# Refining a minibinder against a DUF4411 family protein

The target is a DUF4411 family protein from Actinomycetes.

Target sequence: MYLLDANIFIQSNRAHYGLDFVPAFWDWLDDSYNAGLLKSIKKVGDEISAGNDDLTTWAANRPYLFATLDSSCGPHLAKLSQWATTHHFTQAAINDFLSVADYQLVAYARAHNMTVVTMEKADPKRKNKIKIPDACVAMGVKWKGPFDMLRDEKASFVLK

Starting binder: NERKVSFLQFLLNEMRMDVREAEERARRRGSRGRASAEERRALRELKRVVRETERALRRVERGEEVSEERLRELIDESLDALVEYYAAV

Folding the sequences together gives this model.
């Protein structure tokens, strides 16, 4: 089961494949959610809702796609926060990380044994930004890119 | 085949964006070094798949038949090219 970061939705909509122009990607997301293959979290949904476009409407019609954190996440939130504050990161990087969906996403994935899906690349020596893959490594969470996910799920055979 | 065509267009749009960004990085880099051999190889493959995908989709636009097998093959090649490209950059 996969857990999608906010940029999977936001970048896909803004770049060149908005909901009206390239519906097959968005249909695949719906089909895959309904099959229990993927989801995201409420904080990601909140970040999408800060906009006012077709993606905001799309997400508003799919509240079940964006899971609320539960009590099982607590220990993992604490461990991830401790890692962030005791590692080599700048205070600005720590504050930013703890304030955005990335923090909750990695903790949720650890609590529920999910694979995080992100376009970000690991950068373990970087001090001024906490990257999702590096947080995943710290928490023992698997991660992959979205095209890796699509390939591993055999999207070419599933679409009819 | 409409879903496969739409999905292939999604992948084509992504690949085109990645090529444009690679070219922009090359401009910013100027003469002070170049992308790794791995990135260069992955970019060449990405460009190849873009050309083949454009040809196939142009045939669809003209109302010519493109087999389901060919569409699936192009989707798979696009995904492989994207995965290899993102691993290299």
């Amino acid at each position: 089961m996969y857990l999608l970061d906010a940029n999977i939705f936001i970048q896909s909509n803004r770049a060149h494949y908005g909901l009206d122009f390239v519906p097959a990607f968005w249909d695949w997301l719906d089909d895959s959610y309904n099959a229990g293959l993927l989801k995201s979290i409420k904080k990601v949904g909140d970040e999408i809702s800060a906009g006012n476009d077709d993606l905001t409407t799309w997400a508003a019609n799919r509240p079940y796609l964006f899971a609320t954190l539960d009590s099982s996440c607590g220990p993992h939130l604490a461990k991830l926060s401790q890692w962030a504050t005791t590692h080599h990161f700048t205070q600005a990087a720590i504050n930013d990380f703890l304030s955005v969906a990335d923090y909750q996403l990695v903790a949720y994935a650890r609590a529920h044994n999910m694979t995080v899906v992100t376009m970000e690349k690991a950068d373990p020596k970087r001090k001024n930004k906490i990257k999702i893959p590096d947080a995943c490594v710290a928490m023992g969470v698997k991660w992959k890119g979205p095209f890796d996910m699509l390939r591993d799920e055999k999207a070419s055979f599933v679409l009819k | 085949n409409e879903r496969k065509v739409s999905f292939l267009q999604f992948l084509l749009n992504e690949m085109r964006m990645d090529v444009r960004e690679a070219e922009e990085r090359a401009r910013r880099r100027g003469s002070r070094g170049r992308a790794s051999a791995e990135e260069r190889r992955a970019l060449r493959e990405l460009k190849r798949v873009v050309r083949e995908t454009e040809r196939a989709l142009r045939r669809v636009e003209r109302g010519e038949e493109v087999s389901e097998e060919r569409l699936r093959e192009l989707i798979d090649e696009s995904l492989d090219a994207l995965v290899e490209y993102y691993a290299a950059v």

Every structure and outcome here comes from computational prediction and scoring of the interface, not from experiment.

## 1. Positions 14 and 17

The first candidate puts aspartate in place of Glu14 and valine in place of Met17, both in the binder's first helix. Glu14 lies against the target's Phe147, and Met17 against its Ala15.

It ranks far lower than the starting binder, which remains the working design. No reliable placement on the target emerges. Both new side chains are shorter and less suited to a helix, so lost reach or a less stable helix could be responsible.

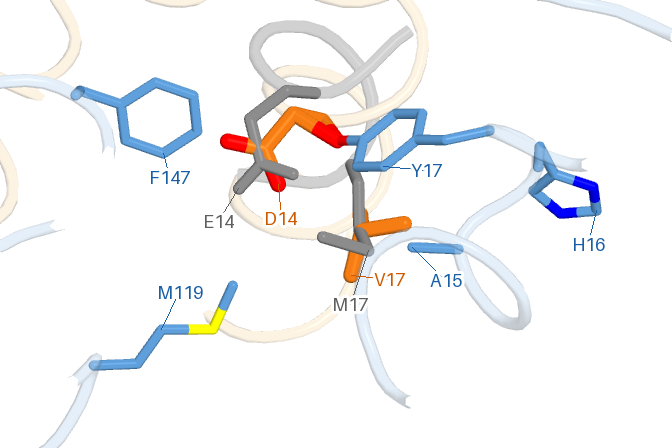
Aspartate in place of Glu14 and valine in place of Met17, with old side chains gray, new ones orange and target residues, including Ala15 and Phe147, blue. In every panel, a dashed line is a polar contact in that particular model; the text goes by what most predictions agree on, which may be fewer bonds.

## 2. Positions 7, 79 and 82

Methionine goes in place of Phe7, which touches the target's Ala24, Phe25, Leu150, Ala155 and Leu159. In the binder's third helix, alanine replaces Leu79 and tyrosine replaces Leu82. Both leucines meet target Phe147, and Leu79 also reaches target Leu150 and Arg151.

The combination ranks far lower and is dropped. Its position on the target is uncertain. Alanine may leave a hollow while tyrosine crowds its neighbors, but the individual effects cannot be separated.

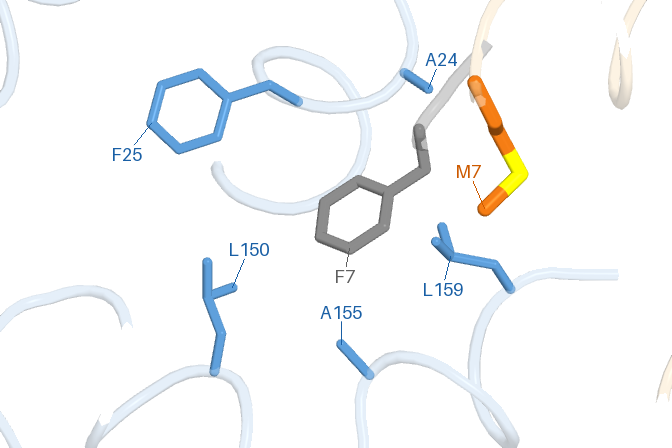
Methionine in place of Phe7, overlaid on the earlier pose beside target Ala24, Phe25 and Leu150.

## 3. Position 14

Here the only replacement is phenylalanine in place of Glu14, the first-helix residue resting on target Phe147.

This candidate ranks far higher and becomes the working design. The ring keeps the Phe147 contact and adds the target's Gln11, Ser12, Ala15 and Met119. It probably fills a partly hydrophobic recess where a charged carboxylate is costly to bury. Nearby, binder Glu21 gains a salt bridge to target Arg14, although binder Tyr86 loses its backbone hydrogen bond to target Lys121.

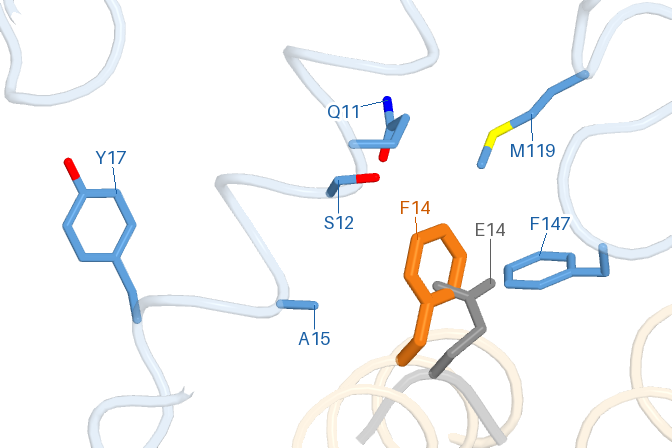
Phenylalanine in place of Glu14, among target Gln11, Ser12, Ala15, Met119 and Phe147.

## 4. Positions 72, 76 and 86

The third helix receives leucine in place of Arg72, tyrosine in place of Asp76 and valine in place of Tyr86. Arg72 touches target Ser156 and Phe157, Asp76 hydrogen-bonds to that serine, and Tyr86 leans on target Phe147.

Together they rank far lower, and none is kept. With no trustworthy model of the complex, the cause is open, though losing the aspartate's hydrogen bond or some cover over Phe147 could contribute.

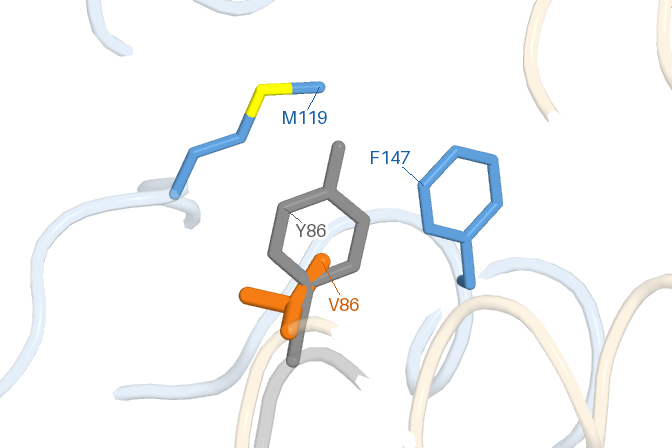
Valine in place of Tyr86, overlaid on the earlier pose near target Met119 and Phe147.

## 5. Position 76

Threonine in place of Asp76 alters just the third-helix residue that hydrogen-bonds to target Ser156.

The result ranks far lower, so aspartate stays. Threonine finds no lasting partner, and the binder shifts. Even its first helix is affected: Ser6 loses a hydrogen bond to the backbone of target Ala24, while Gln9 and Phe10 part from target Val22 and Ser12, respectively. The aspartate seems to help set the whole binder's orientation.

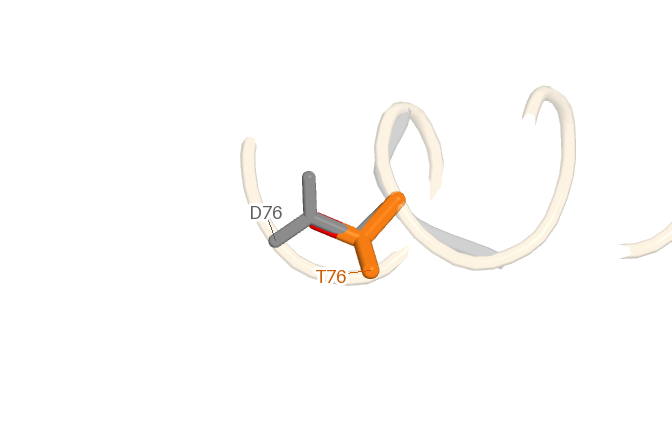
Threonine in place of Asp76, with the old binder overlaid on the new pose and no target residue near enough to draw.

## 6. Positions 10 and 86

This candidate has glutamine in place of Phe10 and threonine in place of Tyr86. From the first helix, Phe10 contacts target Ser12, Val22 and Phe25, while Tyr86 sits against target Phe147.

It ranks far lower than the working design and is set aside. Of the ring's partners, Gln10 retains only Val22. Thr86 leaves Phe147 and makes a backbone hydrogen bond to target Lys121. Exchanging two aromatic rings for smaller polar groups likely sacrifices more packing than that bond repays.

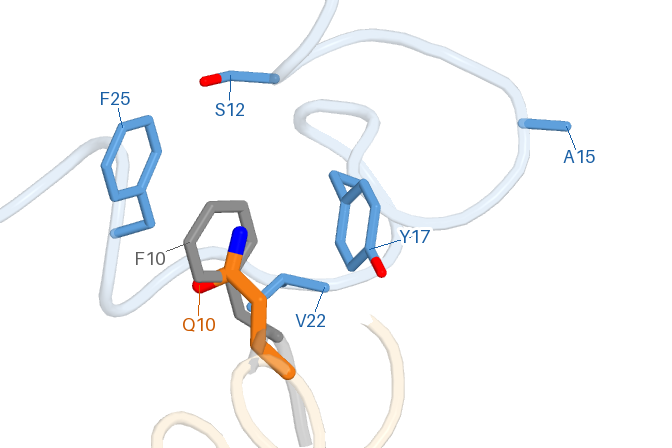
Glutamine in place of Phe10, near target Ser12, Val22 and Phe25.

## 7. Positions 14 and 75

Tryptophan goes in place of Phe14, which occupies the recess by target Met119 and Phe147. Aspartate goes in place of Ile75, a third-helix residue touching target Ser156.

The pair ranks far lower and is discarded. The prediction settles on no dependable arrangement. Tryptophan may be too large for the recess, or aspartate may bring charge to a sheltered spot.

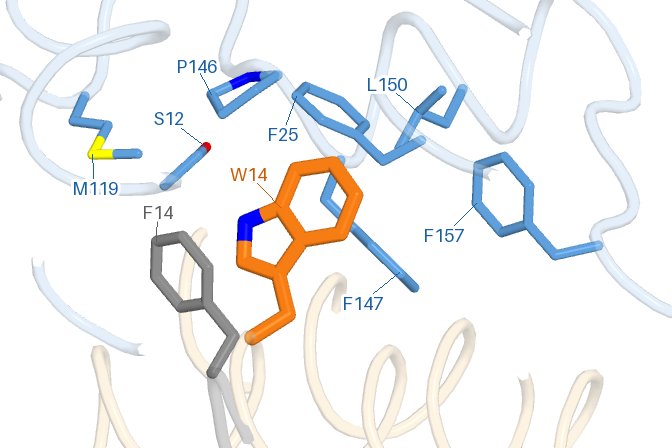
Tryptophan in place of Phe14, with target Ser12, Phe25, Met119 and Phe147.

## 8. Position 83

Next comes leucine in place of Val83, which nestles from the third helix against target Phe147, Asp148 and Arg151.

With that one extra carbon, the candidate ranks far lower, and valine is retained. The binder can no longer be placed with confidence. Leucine generally suits helices better than valine, so crowding at a snug contact is the likelier explanation.

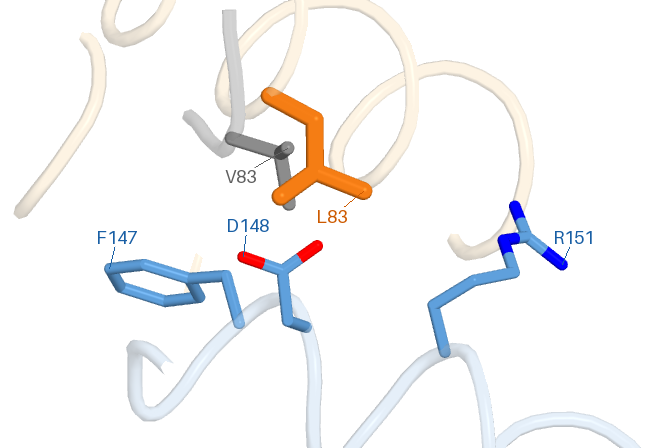
Leucine in place of Val83, beside target Phe147, Asp148 and Arg151.

## 9. Position 82

One residue earlier, isoleucine goes in place of Leu82, another neighbor of target Phe147.

This isomer ranks far lower, leaving the working design unchanged. Ile82 still touches Phe147, and binder Glu84 even gains a salt bridge to target Arg151. However, the first helix loses the same contacts as in candidate 5. Branching closer to the backbone may nudge the helices out of their best alignment.

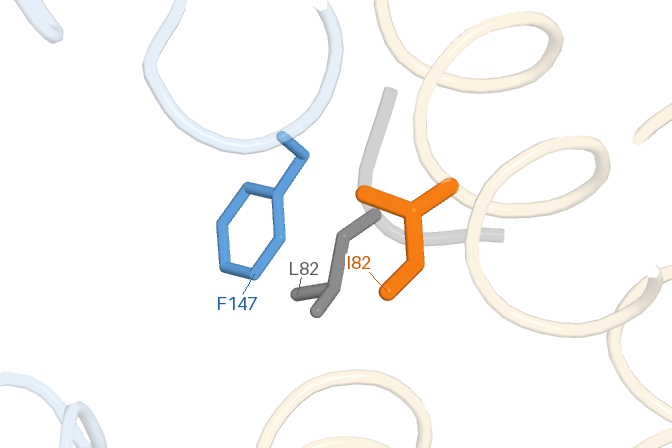
Isoleucine in place of Leu82, next to target Phe147.

## 10. Positions 10 and 86

Tyrosine in place of Phe10 is paired with arginine in place of Tyr86. The old phenylalanine meets target Ser12, Val22 and Phe25, and the old tyrosine meets target Phe147.

The candidate ranks higher, and both replacements enter the working design. Tyr10 keeps the ring's contacts, adds target His16 and hydrogen-bonds to target Ser12. Arg86 still lies on Phe147. Elsewhere, binder Lys4 gains a hydrogen bond to the backbone of target Ser156, while binder Glu21 loses its salt bridge. Adding polar contacts while preserving packing may explain the gain, but neither replacement can be credited alone.

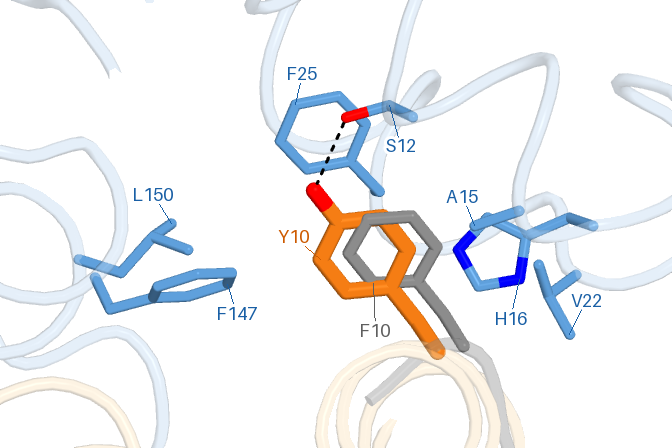
Tyrosine in place of Phe10, among target Ser12, His16, Val22 and Phe25.

## 11. Position 4

Early in the first helix, leucine goes in place of Lys4, which hydrogen-bonds to the target backbone at Ser156 and Leu159.

The ranking is essentially unchanged, and lysine stays. Leucine only grazes those residues, but binder Arg72 picks up a hydrogen bond to the Ser156 backbone. That may compensate, or the lysine's bonds may simply be worth little in competition with water.

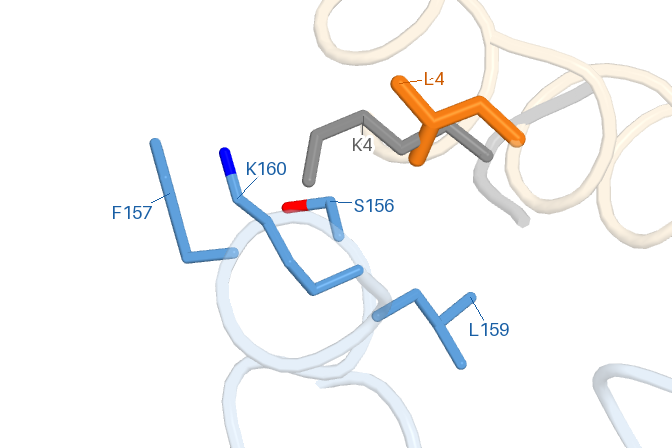
Leucine in place of Lys4, near target Ser156 and Leu159.

## 12. Positions 1 and 86

This candidate carries valine in place of Asn1, at the binder's tip with no persistent target contact, and histidine in place of Arg86, which rests on target Phe147.

It ranks lower and is not carried forward. Val1 finds no steady partner either. His86 makes a backbone hydrogen bond to target Lys121 but gives up Phe147. That lost packing is the more plausible cause, though an effect of the valine is not excluded.

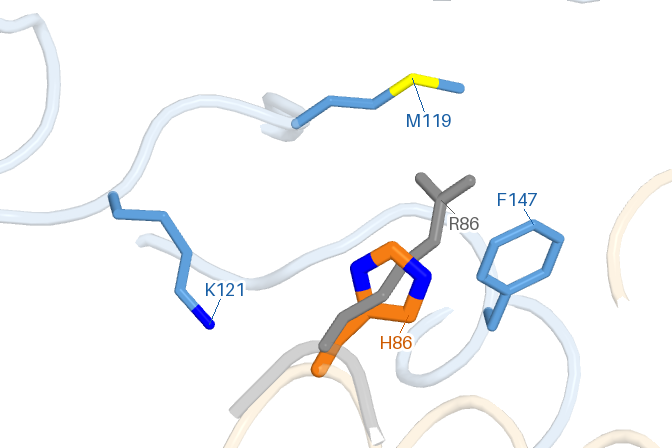
Histidine in place of Arg86, with target Met119, Lys121 and Phe147.

## 13. Positions 4 and 14

Asparagine goes in place of Lys4, the partner of the target backbone at Ser156 and Leu159. Aspartate goes in place of Phe14, which touches target Gln11, Ser12, Ala15, Met119 and Phe147.

Ranking far lower, this candidate is dropped. No convincing complex is predicted. Since position 4 tolerates leucine, suspicion falls mainly on Asp14, a short, charged side chain where a hydrophobic ring is favored.

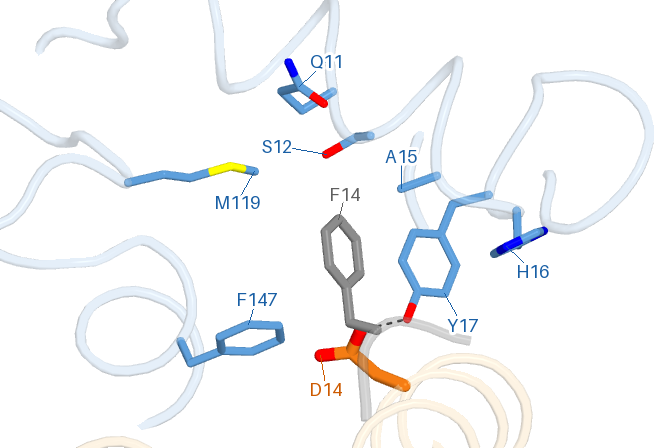
Aspartate in place of Phe14, with target Gln11, Ser12, Ala15, Met119 and Phe147.

## 14. Positions 3, 7 and 10

The first helix takes tyrosine in place of Arg3, methionine in place of Phe7 and phenylalanine in place of Tyr10. Arg3 forms a salt bridge with target Asp27 and touches target Lys160. Phe7 contacts target Phe25, Leu150, Ala155 and Leu159. Tyr10 hydrogen-bonds to target Ser12 and lies among target His16, Val22 and Phe25.

The trio ranks higher and becomes the working design. Tyr3 lies against target Ala24, Phe157 and Lys160, while Met7 reaches target Ala24, Phe25, Trp28 and Phe157. Phe10 keeps the tyrosine's packing without its hydrogen bond, and binder Lys4 switches to the backbone of target Val158 and Lys160.

The target's C-terminal stretch appears to settle differently, perhaps because a new ring and a flexible methionine together accommodate its Phe157. Methionine also appears in candidate 2, so its value may depend on the surrounding residues.

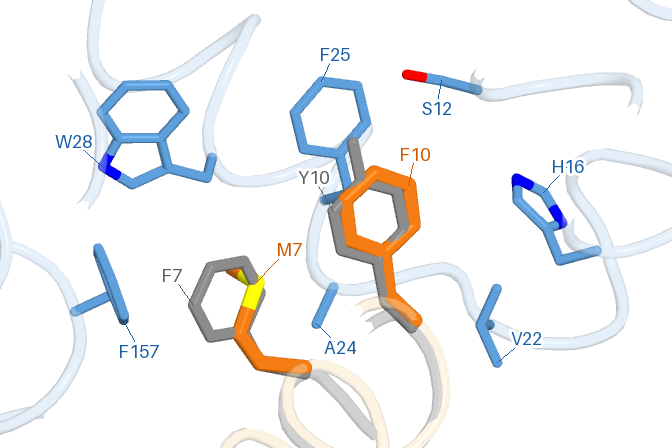
Phenylalanine in place of Tyr10 and methionine in place of Phe7, with target His16, Val22, Phe25, Trp28 and Phe157.

## 15. Positions 3, 76 and 89

Arginine goes in place of Tyr3, serine in place of Asp76 and isoleucine in place of Val89. Tyr3 touches target Ala24, Phe157 and Lys160, and Asp76 now forms a salt bridge with target Lys154. Val89, at the binder's end, makes a backbone hydrogen bond to target Lys121.

This version ranks lower, so the working design stands. Arg3 regains the salt bridge to target Asp27 but leaves Ala24 and Phe157. Ser76 merely brushes target Ser156, while Ile89 preserves the backbone bond. The lost aromatic packing, the lost Lys154 salt bridge or both probably account for the decline.

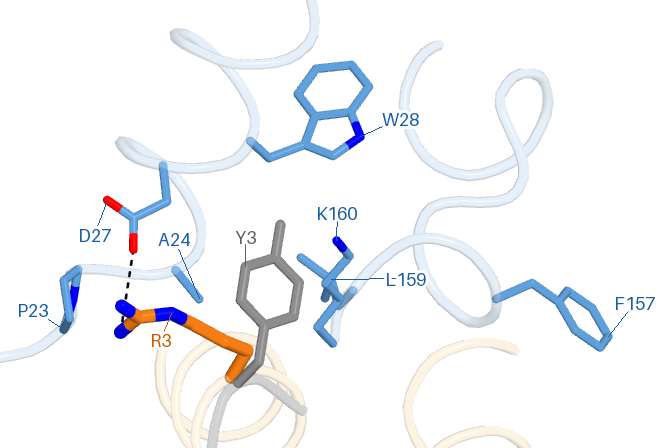
Arginine in place of Tyr3, near target Ala24, Asp27, Phe157 and Lys160.

## What this target wants from a binder

The best design is candidate 14, which ranks far higher than the start and has a confidently predicted interface. It differs from the starting binder by Tyr3, Met7, Phe14 and Arg86.

Final binder: NEYKVSMLQFLLNFMRMDVREAEERARRRGSRGRASAEERRALRELKRVVRETERALRRVERGEEVSEERLRELIDESLDALVEYRAAV

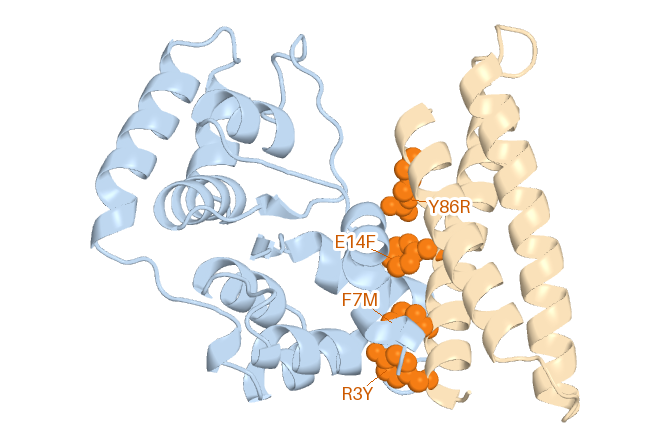
The final complex, with the target pale blue, the binder pale orange and side chains that differ from the start as orange spheres.

The predictions favor a closely fitted hydrophobic collar around target Phe147, supplied by binder Leu11, Phe14, Leu79, Leu82 and Val83. Phenylalanine at position 14 is the clearest preference, since it brings a large gain by itself. Shape matters too: isoleucine at 82 or leucine at 83 is enough for a large drop. At binder position 86, tyrosine and arginine both reach Phe147, whereas threonine and histidine do not.

Along the first helix, the better-ranked designs keep an aromatic ring at position 10 against target Val22 and Phe25, with or without a hydroxyl. Binder Tyr3 and Met7 appear to suit the patch around target Ala24 and Phe157, though they are favored only as part of a group. Position 4 accepts lysine or leucine.

Among polar contacts, the predictions favor keeping binder Asp76, which ends up paired with target Lys154. The salt bridge from binder Asp80 to target Arg151 is present in both the starting and final designs, but its contribution is untested.

Beyond reshaping positions 82 and 83, the clearest thing to avoid is threonine at 76. Candidates with several replacements also argue, less directly, against aspartate or tryptophan at 14 and glutamine at 10. For predicted binding, a new hydrogen bond or salt bridge seems a poor trade for well-fitted packing.